The target was YedF, a sulfurtransferase-like selenium metabolism protein from Anaerotalea alkaliphila (possibly a single domain of it): MGTIIVINNEGFGQGDAELGRKLLGAFLRKLWVRQDKPEAIILYNGGVKIAARGSDILDAVKGLESAGVDILACGTCVEHFGLQDSMAGARISNMEEISNRMMTAEKVVTV

The starting binder was a 113-residue nanobody: DVQLQASGGGSVQAGGSLRLSCVASQNNIRFSTMGWYRQVPGSQRERVALIFADYPDYAGSVEGRFTISRDNAKNSIYLQMNNLKPEDSAVYYCRAYARRIYWGQGTQVTVSS

Backbone model:
């Protein structure tokens, strides 16, 4: 049982969108350098955009994947935003897998 | 400390099969996700297969050819690799998670045409 990070928007927190994106990038880069890692990162809704080509945070997403963090993107969300051909990080998942991961995690952190 | 012992690599001709094994040391650590990654010199490690409980996931390049399985009683995972191709040649690392990610030392797989 491990820690799951859920990212449901392309920004960290509500308020200023530009600041939110900068904070999310900083958070993921800090996770990247930590010894302890989340078991998985789940992206849904606007959060899937951080794993698409052109994302300012794509380097952190790919770095975390290369370090062995399992990063799942909601397939319905990717389709909704038309990102099927633009995804460059994360693997495509579905709500059955995502709900199972969230319900069996020891700790779920939504950012 | 946790040690992951990977074995089963070797040389095989294209179309052949290999079975990799990975056994974790007996440290009373319960792993949640386990899996296999591979690395070609000059590239980053890439995911090959992961298993969480009974849910396997495969990279698209190996889907239908590779099968991951897990034996929780033996704290081990396996990778059955069928219909091997030269592009599957790499060092294969087993990987396990318990608060952090643990890596095995790797086992070389070489597929000749």
């Amino acid at each position: 049982m491990g820690t799951i990070i859920v990212i449901n928007n392309e920004g960290f927190g509500q308020g200023d969108a530009e600041l939110g994106r900068k904070l999310l990038g900083a958070f993921l880069r800090k996770l990247w350098v930590r010894q302890d890692k989340p078991e998985a990162i789940i992206l849904y809704n606007g959060g899937v955009k951080i794993a698409a080509r052109g994302s300012d945070i794509l380097d952190a997403v790919k770095g975390l994947e290369s370090a062995g963090v399992d990063i799942l993107a909601c397939g319905t969300c990717v389709e909704h935003f038309g990102l099927q051909d633009s995804m460059a990080g994360a693997r495509i998942s579905n709500m059955e897998e995502i709900s199972n991961r969230m319900m069996t995690a020891e700790k779920v952190v939504t950012v | 400390d946790v040690q992951l012992q990977a074995s089963g690599g070797g040389s095989v001709q294209a179309g052949g099969s290999l079975r990799l094994s990975c056994v974790a040391s007996q440290n009373n650590i319960r792993f949640s996700t386990m899996g296999w990654y591979r690395q070609v010199p000059g590239s980053q490690r890439e995911r090959v297969a992961l298993i969480f409980a009974d849910y396997p996931d495969y990279a698209g390049s190996v889907e239908g050819r590779f099968t991951i399985s897990r034996d929780n009683a033996k704290n081990s995972i396996y990778l059955q690799m069928n219909n091997l191709k030269p592009e599957d040649s790499a060092v294969y690392y087993c990987r396990a998670y318990a608060r952090r990610i643990y890596w095995g030392q790797g086992t070389q797989v070489t597929v000749s045409s």

The site on the target took in the N-terminal Met1, a loop from Gln35 to Glu39, the stretch from Ser66 to Asp70, Arg91 on a strand, and a helix bearing Glu97, Arg101 and Thr104. The nanobody met it with all three CDRs and part of its framework. Residues are numbered sequentially along each chain, not by an antibody scheme.

Every structure and outcome here is a computer prediction, not a measurement. Each variant was built on, and compared with, the current lead, initially the starting nanobody.

## Variant 1: T33K and R100H

With T33K in CDR1 and R100H in CDR3, predicted affinity was lower. The binder's Thr33 had hydrogen-bonded to the target's Glu39, while its Arg100 lay against Gln35. Lysine might seem a natural partner for glutamate, but it cannot reproduce threonine's short-range geometry. No reliable pose emerged, and either change could have been responsible.

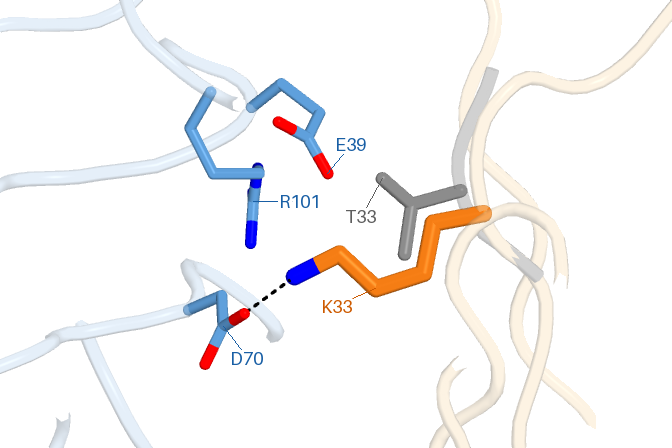
T33K near the target's Glu39, Asp70 and Arg101, with the old side chain in gray, the new in orange and target residues in blue. Throughout, dashed lines are the polar contacts of just the one model drawn; the text follows the consensus of the predictions, so the two can differ.

## Variant 2: L50H and Y97N

Pairing L50H in CDR2 with Y97N in CDR3 had a negative predicted effect. The binder's Leu50 had rested on the target's Asp70, and its Tyr97 had covered Lys37, Pro38 and Glu39, hydrogen-bonding to that loop's backbone. Small, polar asparagine would probably cover less of the loop, though the complex was too uncertain to tell.

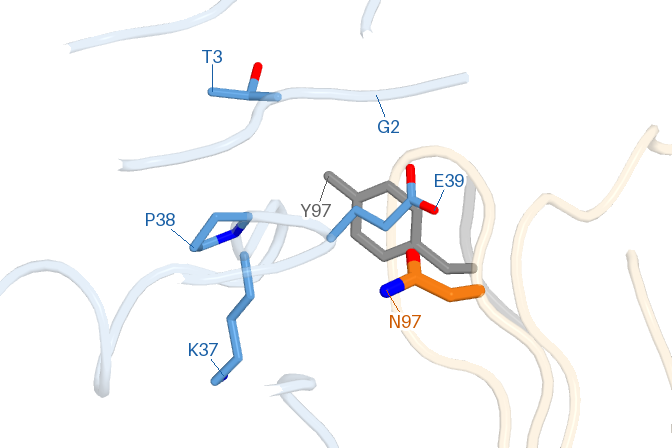
Y97N beside the target's Lys37, Pro38 and Glu39.

## Variant 3: D57L

D57L, in CDR2, left predicted affinity about the same. The binder's Asp57 had formed a salt bridge with the target's Arg91, whereas leucine leaned on Glu97 instead. The binder's Thr33 also lost its backbone hydrogen bond to Glu39. The salt bridge therefore looked dispensable, but the lead stayed unchanged.

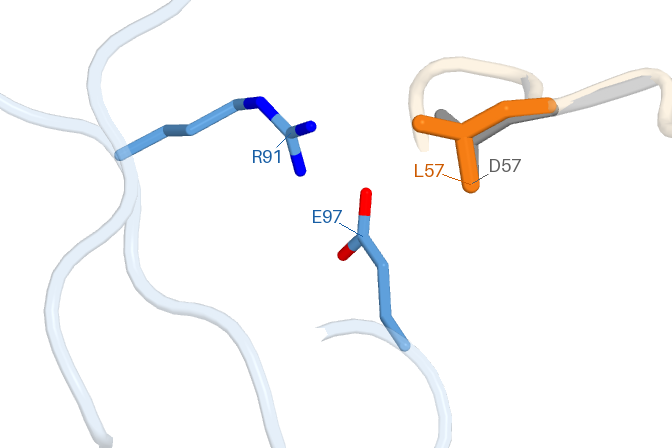
D57L with the target's Arg91 and Glu97, the old binder overlaid on the new pose.

## Variant 4: S32A

The CDR1 change S32A lowered predicted affinity. The binder's Ser32 had touched the target's Met1 and hydrogen-bonded to Glu39. Alanine is serine without its hydroxyl, and that difference was enough to leave the binder without a dependable pose, suggesting that the bond helped anchor CDR1.

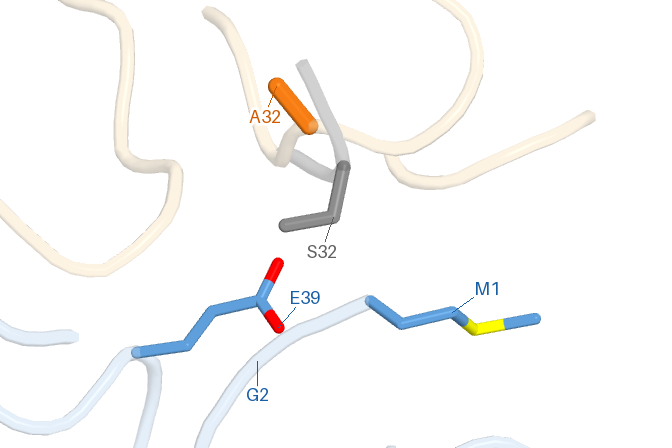
S32A, overlaid on the earlier pose, near the target's Met1, Gly2 and Glu39.

## Variant 5: S32D and F52I

The predicted effect of S32D with F52I was negative. Aspartate at binder position 32 would put a negative charge beside the target's Glu39. In CDR2, isoleucine removed a ring that had lain against Glu39, Arg101 and Thor104's stretch of helix. Either could have hurt, and no trustworthy pose was found.

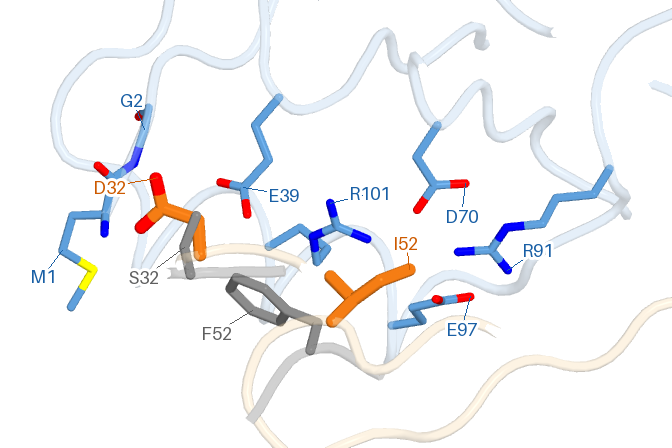
S32D and F52I, overlaid on the earlier pose, with target residues including Met1, Glu39 and Arg101.

## Variant 6: L50I and I101F

Combining L50I with I101F in CDR3 gave lower predicted affinity. The binder's Ile101 had nestled against the target's Lys37, Gly68 and Val69, where a phenyl ring may have been too bulky. Isoleucine at 50 also altered the shape facing Asp70. The model could not place this variant with confidence.

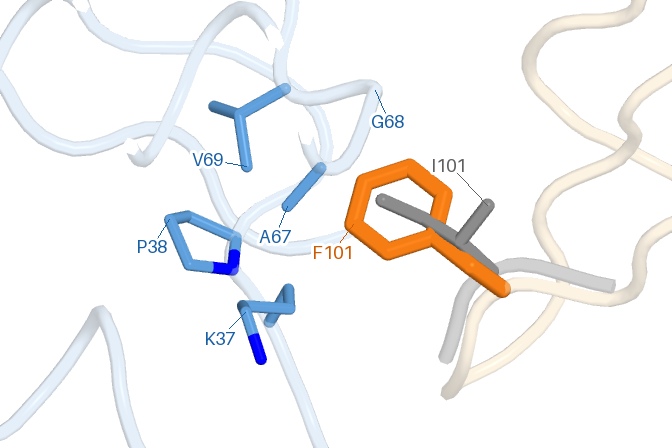
I101F, overlaid on the earlier pose, beside the target's Lys37, Gly68 and Val69.

## Variant 7: Y97L and R99E

Y97L and R99E, both in CDR3, together had a negative predicted effect. The binder's Arg99 had made a backbone-to-backbone hydrogen bond with the target's Lys37, which glutamate could in principle keep, though it would bring negative charge near Asp36. Leucine gave up the flat ring and hydroxyl of Tyr97. The resulting pose was unreliable.

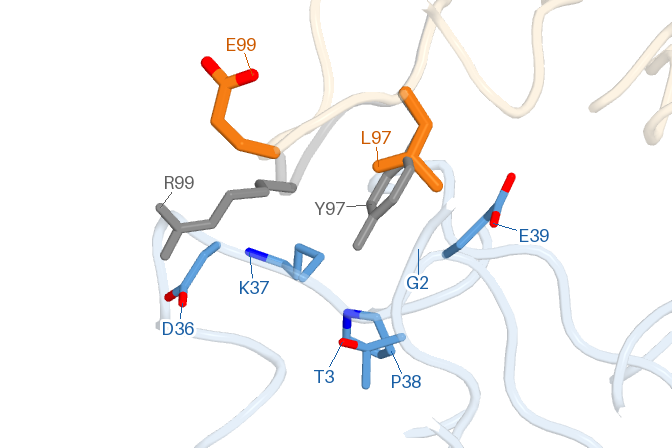
Y97L and R99E, overlaid on the earlier pose, along the target's Asp36 to Glu39.

## Variant 8: Y97G and R99E

Predicted affinity was also lower when Y97G accompanied R99E, and again no convincing pose formed. Glycine left no side chain to cover the target's Lys37 to Glu39 and probably made CDR3 more flexible. Because this variant shared R99E with the previous one, the loss of the ring could not be blamed alone.

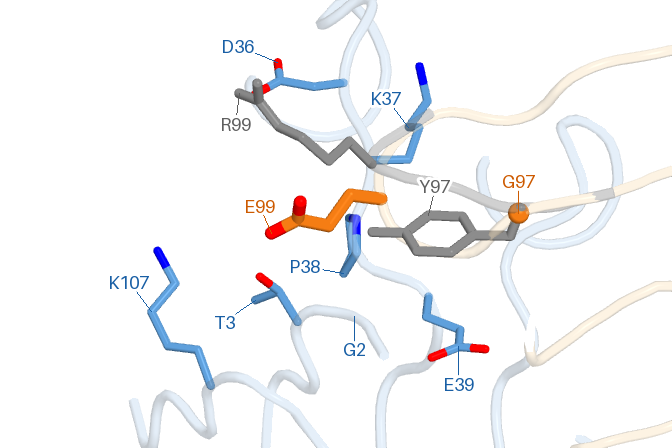
Y97G and R99E, overlaid on the earlier pose, near the target's Asp36 to Glu39 and Lys107.

## Variant 9: R95Q

On its own, R95Q in CDR3 reduced predicted affinity. The binder's Arg95 had hydrogen-bonded to the backbone of the target's Gly68, with Glu39 and Asp70 nearby. Glutamine is shorter and neutral, so reach, positive charge or both may have mattered. The binder's placement became uncertain.

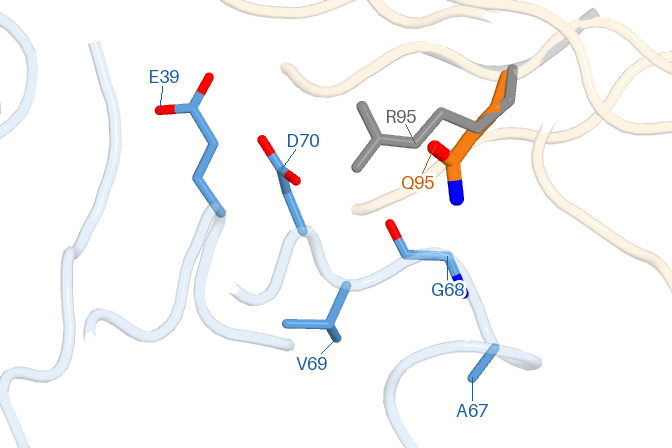
R95Q, overlaid on the earlier pose, with the target's Glu39, Gly68 and Asp70.

## Variant 10: T33R and D57A

T33R with D57A was negative in its predicted effect, and yielded no credible pose. Alanine removed the salt bridge to the target's Arg91, but D57L had already lost that at little cost. Suspicion thus leaned toward the long arginine replacing the binder's Thr33 against Glu39, although it was not tested alone.

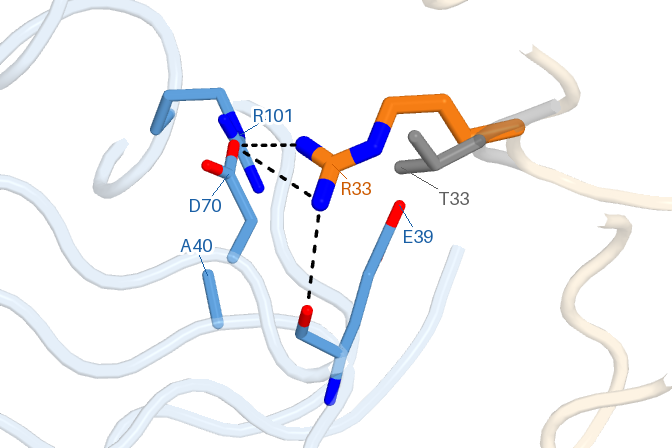
T33R near the target's Glu39, Asp70 and Arg101.

## Variant 11: D57T and Y97F

With D57T and Y97F, predicted affinity was much higher, and both were carried into a new lead. The binder's Thr57 lay against the target's Arg91 without a salt bridge. Phe97 lost tyrosine's hydrogen bonds but still covered Lys37, Pro38 and Glu39, and also reached Gly2. Thr33, meanwhile, lost its packing against Glu39.

Keeping an aromatic ring probably preserved the fit to the loop. The contacts did not explain so large a gain, however, and neither change could be given sole credit.

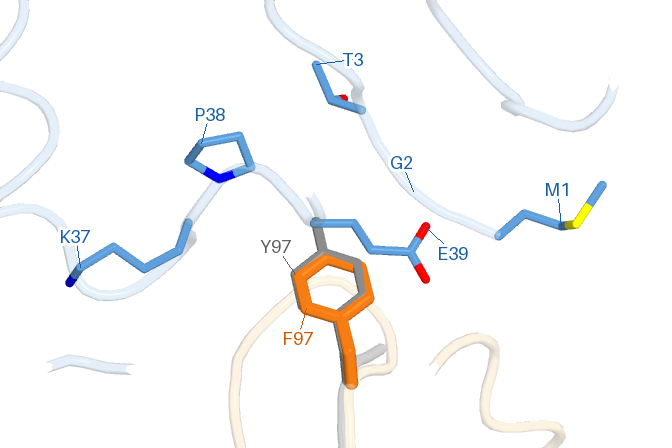
Y97F with the target's Gly2, Lys37, Pro38 and Glu39.

## Variant 12: L50I and R100D

L50I and R100D had a strongly negative predicted effect. The binder's Ile50 still met the target's Asp70, but Asp100 only grazed Gln35, Asp36 and Lys37, where arginine had rested on Gln35. Phe97 slipped off Lys37, while the framework's Arg45 gained a backbone hydrogen bond to Ser66. A short acid near Asp36 was a plausible liability, though L50I may have contributed.

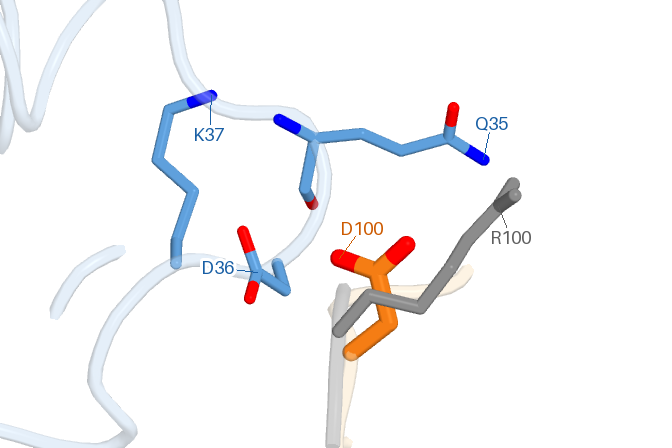
R100D beside the target's Gln35, Asp36 and Lys37.

## Variant 13: F52Y

F52Y raised predicted affinity and joined the current lead. Like phenylalanine, the binder's Tyr52 lay against the target's Arg101, but it turned a packing contact with Thr104 into a hydrogen bond. Thr33 settled back against Glu39, and Phe97 lost touch with Lys37. The added hydroxyl, finding a polar partner on the helix, was the likely source of the gain.

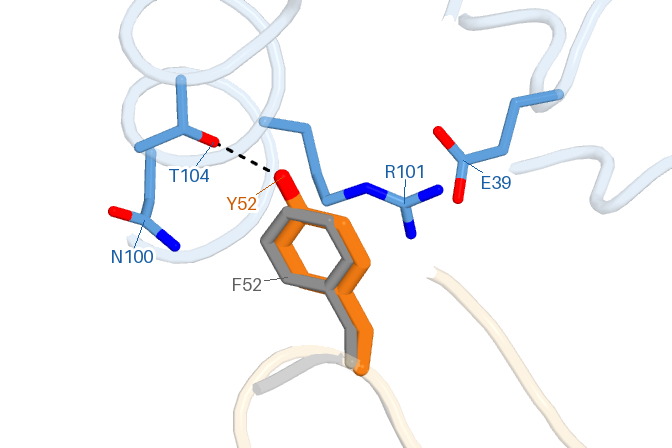
F52Y with the target's Glu39, Arg101 and Thr104.

## Variant 14: L50V and T57I

Predicted affinity fell sharply with L50V and T57I, and no secure pose remained. Valine shortened the binder side chain facing the target's Asp70, while isoleucine replaced the small, polar threonine beside Arg91. Leucine had been tolerated at 57 earlier, so hydrophobicity there was unlikely to be the whole explanation.

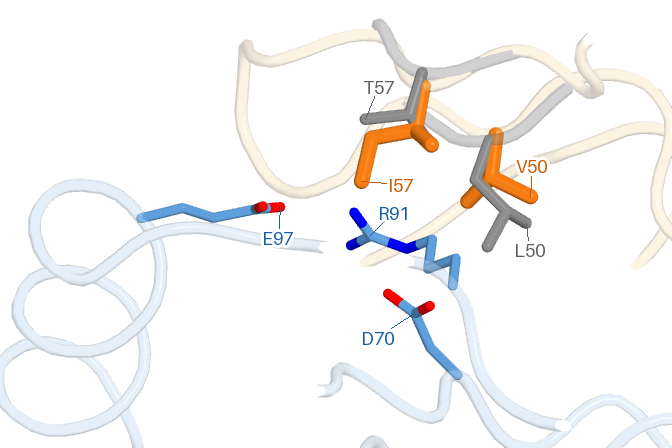
L50V and T57I, overlaid on the earlier pose, with the target's Asp70, Arg91 and Glu97.

## Variant 15: R95K and F97Y

R95K together with F97Y had a positive predicted effect, and this became the current lead. The binder's Lys95 kept the hydrogen bond to the backbone of the target's Gly68, consistent with a need for a long, positive side chain. The restored Tyr97 left Gly2, stayed on Pro38 and Glu39, and regained its bonds to the backbone of Lys37 and Glu39. Either change, or both, could have helped.

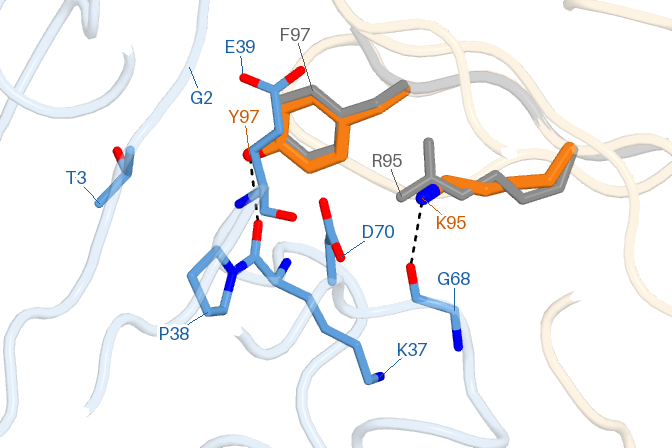
R95K and F97Y with the target's Lys37, Pro38, Glu39 and Gly68.

## Variant 16: L50G and R99L

L50G plus R99L left predicted affinity far lower. The binder's Leu99 only brushed the target's Asp36 and Lys37, as Arg99 had in the current lead, but Gly50 lost any stable contact with the target. Arg47 in the framework gained a salt bridge to Asp70, and Lys95 moved against Gly68. These evidently did not compensate, and the gap left by Leu50 seemed the likelier cause.

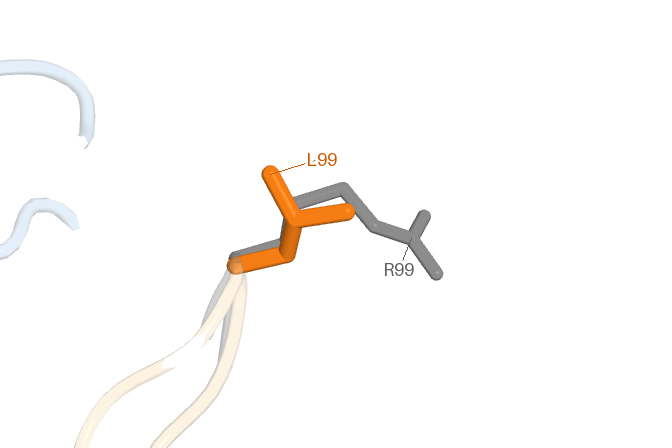
R99L, with no target residue close enough to be drawn.

## Variant 17: Y52G and A53L

The predicted effect of the CDR2 pair Y52G and A53L was strongly negative. The binder's Tyr52 had spanned the target's Met1, Glu39 and Arg101 and bonded to Thr104, and glycine kept none of this. Leu53 made fuller contact with Met1 than alanine had. CDR3 gained contacts with Lys37, but the framework's Tyr37 and Gln44 let go of Gly68 and Ser66, suggesting that the whole binder had shifted.

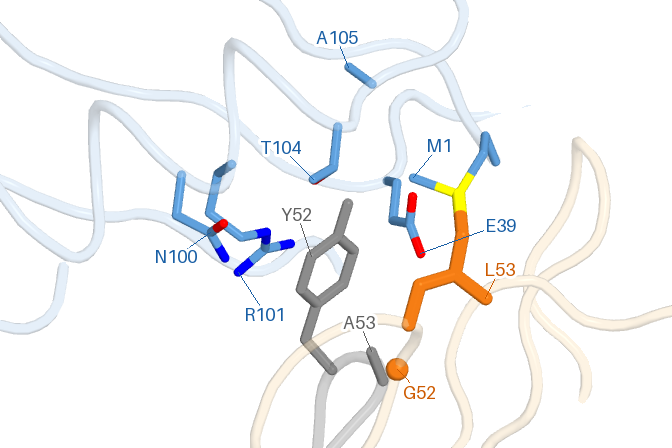
Y52G and A53L near the target's Met1, Glu39, Arg101 and Thr104.

## Variant 18: Y52I

Y52I alone made predicted affinity much lower. Isoleucine reached only the target's Arg101, abandoning Met1, Glu39 and Thr104. The binder's Thr33 also lost its packing and backbone hydrogen bond to Glu39, and Tyr55 came away from Glu97. The ring apparently supported neighbouring contacts in a way that a branched aliphatic side chain could not.

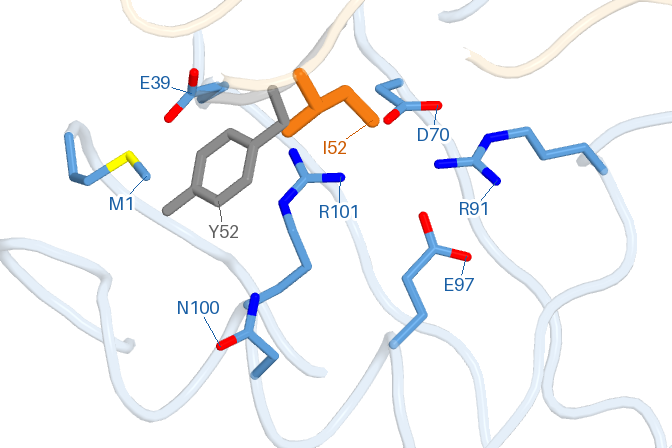
Y52I with target residues including Met1, Glu39 and Arg101.

## Variant 19: T33G

For T33G, the predicted effect was negative. The binder's Gly33 kept the backbone hydrogen bond to the target's Glu39 but lost threonine's side-chain bond and packing. As in variant 17, CDR3 gained contacts with Lys37 while the framework withdrew from Gly68 and Ser66. Threonine's side chain seemed to help hold the binder's orientation.

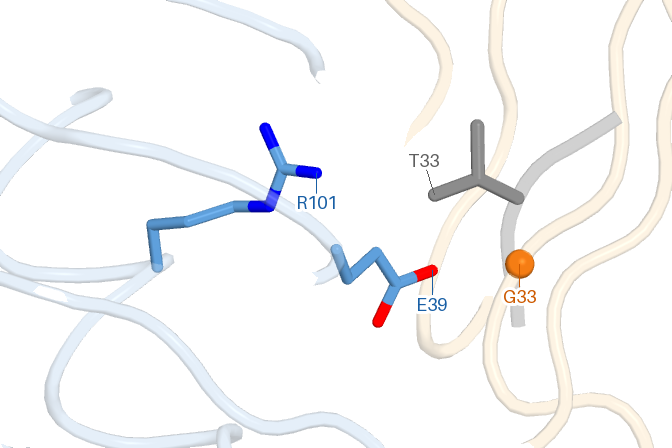
T33G beside the target's Glu39 and Arg101.

## What the predictions favored

The best design overall was variant 15: DVQLQASGGGSVQAGGSLRLSCVASQNNIRFSTMGWYRQVPGSQRERVALIYADYPTYAGSVEGRFTISRDNAKNSIYLQMNNLKPEDSAVYYCKAYARRIYWGQGTQVTVSS

It differed from the start by F52Y, D57T and R95K, with position 97 back at tyrosine. Its predicted affinity was much higher, and its interface was modelled with confidence.

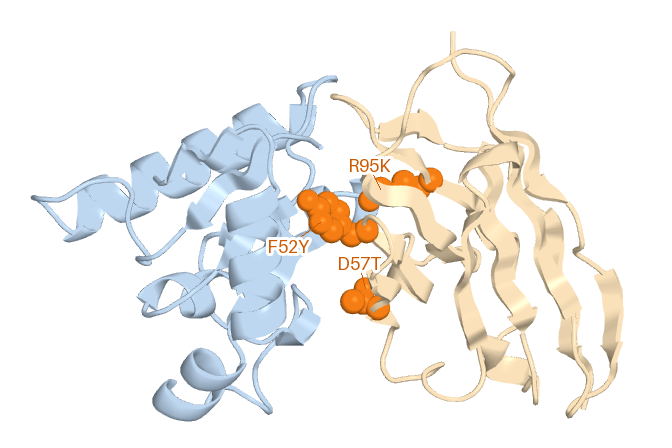
The final complex, with the target pale blue, the binder pale orange and the changed side chains as orange spheres.

The predictions favored small hydroxyl side chains, the binder's Ser32 and Thr33, against the target's Glu39. They favored aromatic rings on either side of it: tyrosine at 52, reaching Arg101 and Thr104, and tyrosine or phenylalanine at 97, covering Pro38. Position 95 suited a long, positive residue bonding to the Gly68 backbone. Position 57 needed no salt bridge to Arg91, and threonine served there in the best designs.

Leu50 against Asp70, Arg100 against Gln35 and Ile101 beside Gly68 looked worth keeping, although they were only ever changed in pairs. The clearest things to avoid were removing the hydroxyl at 32 or 33, the ring at 52, or the long basic side chain at 95. More tentatively, the predictions disfavored long basic residues at 33, non-aromatic residues at 97, and acids placed near the target's Asp36 or Glu39.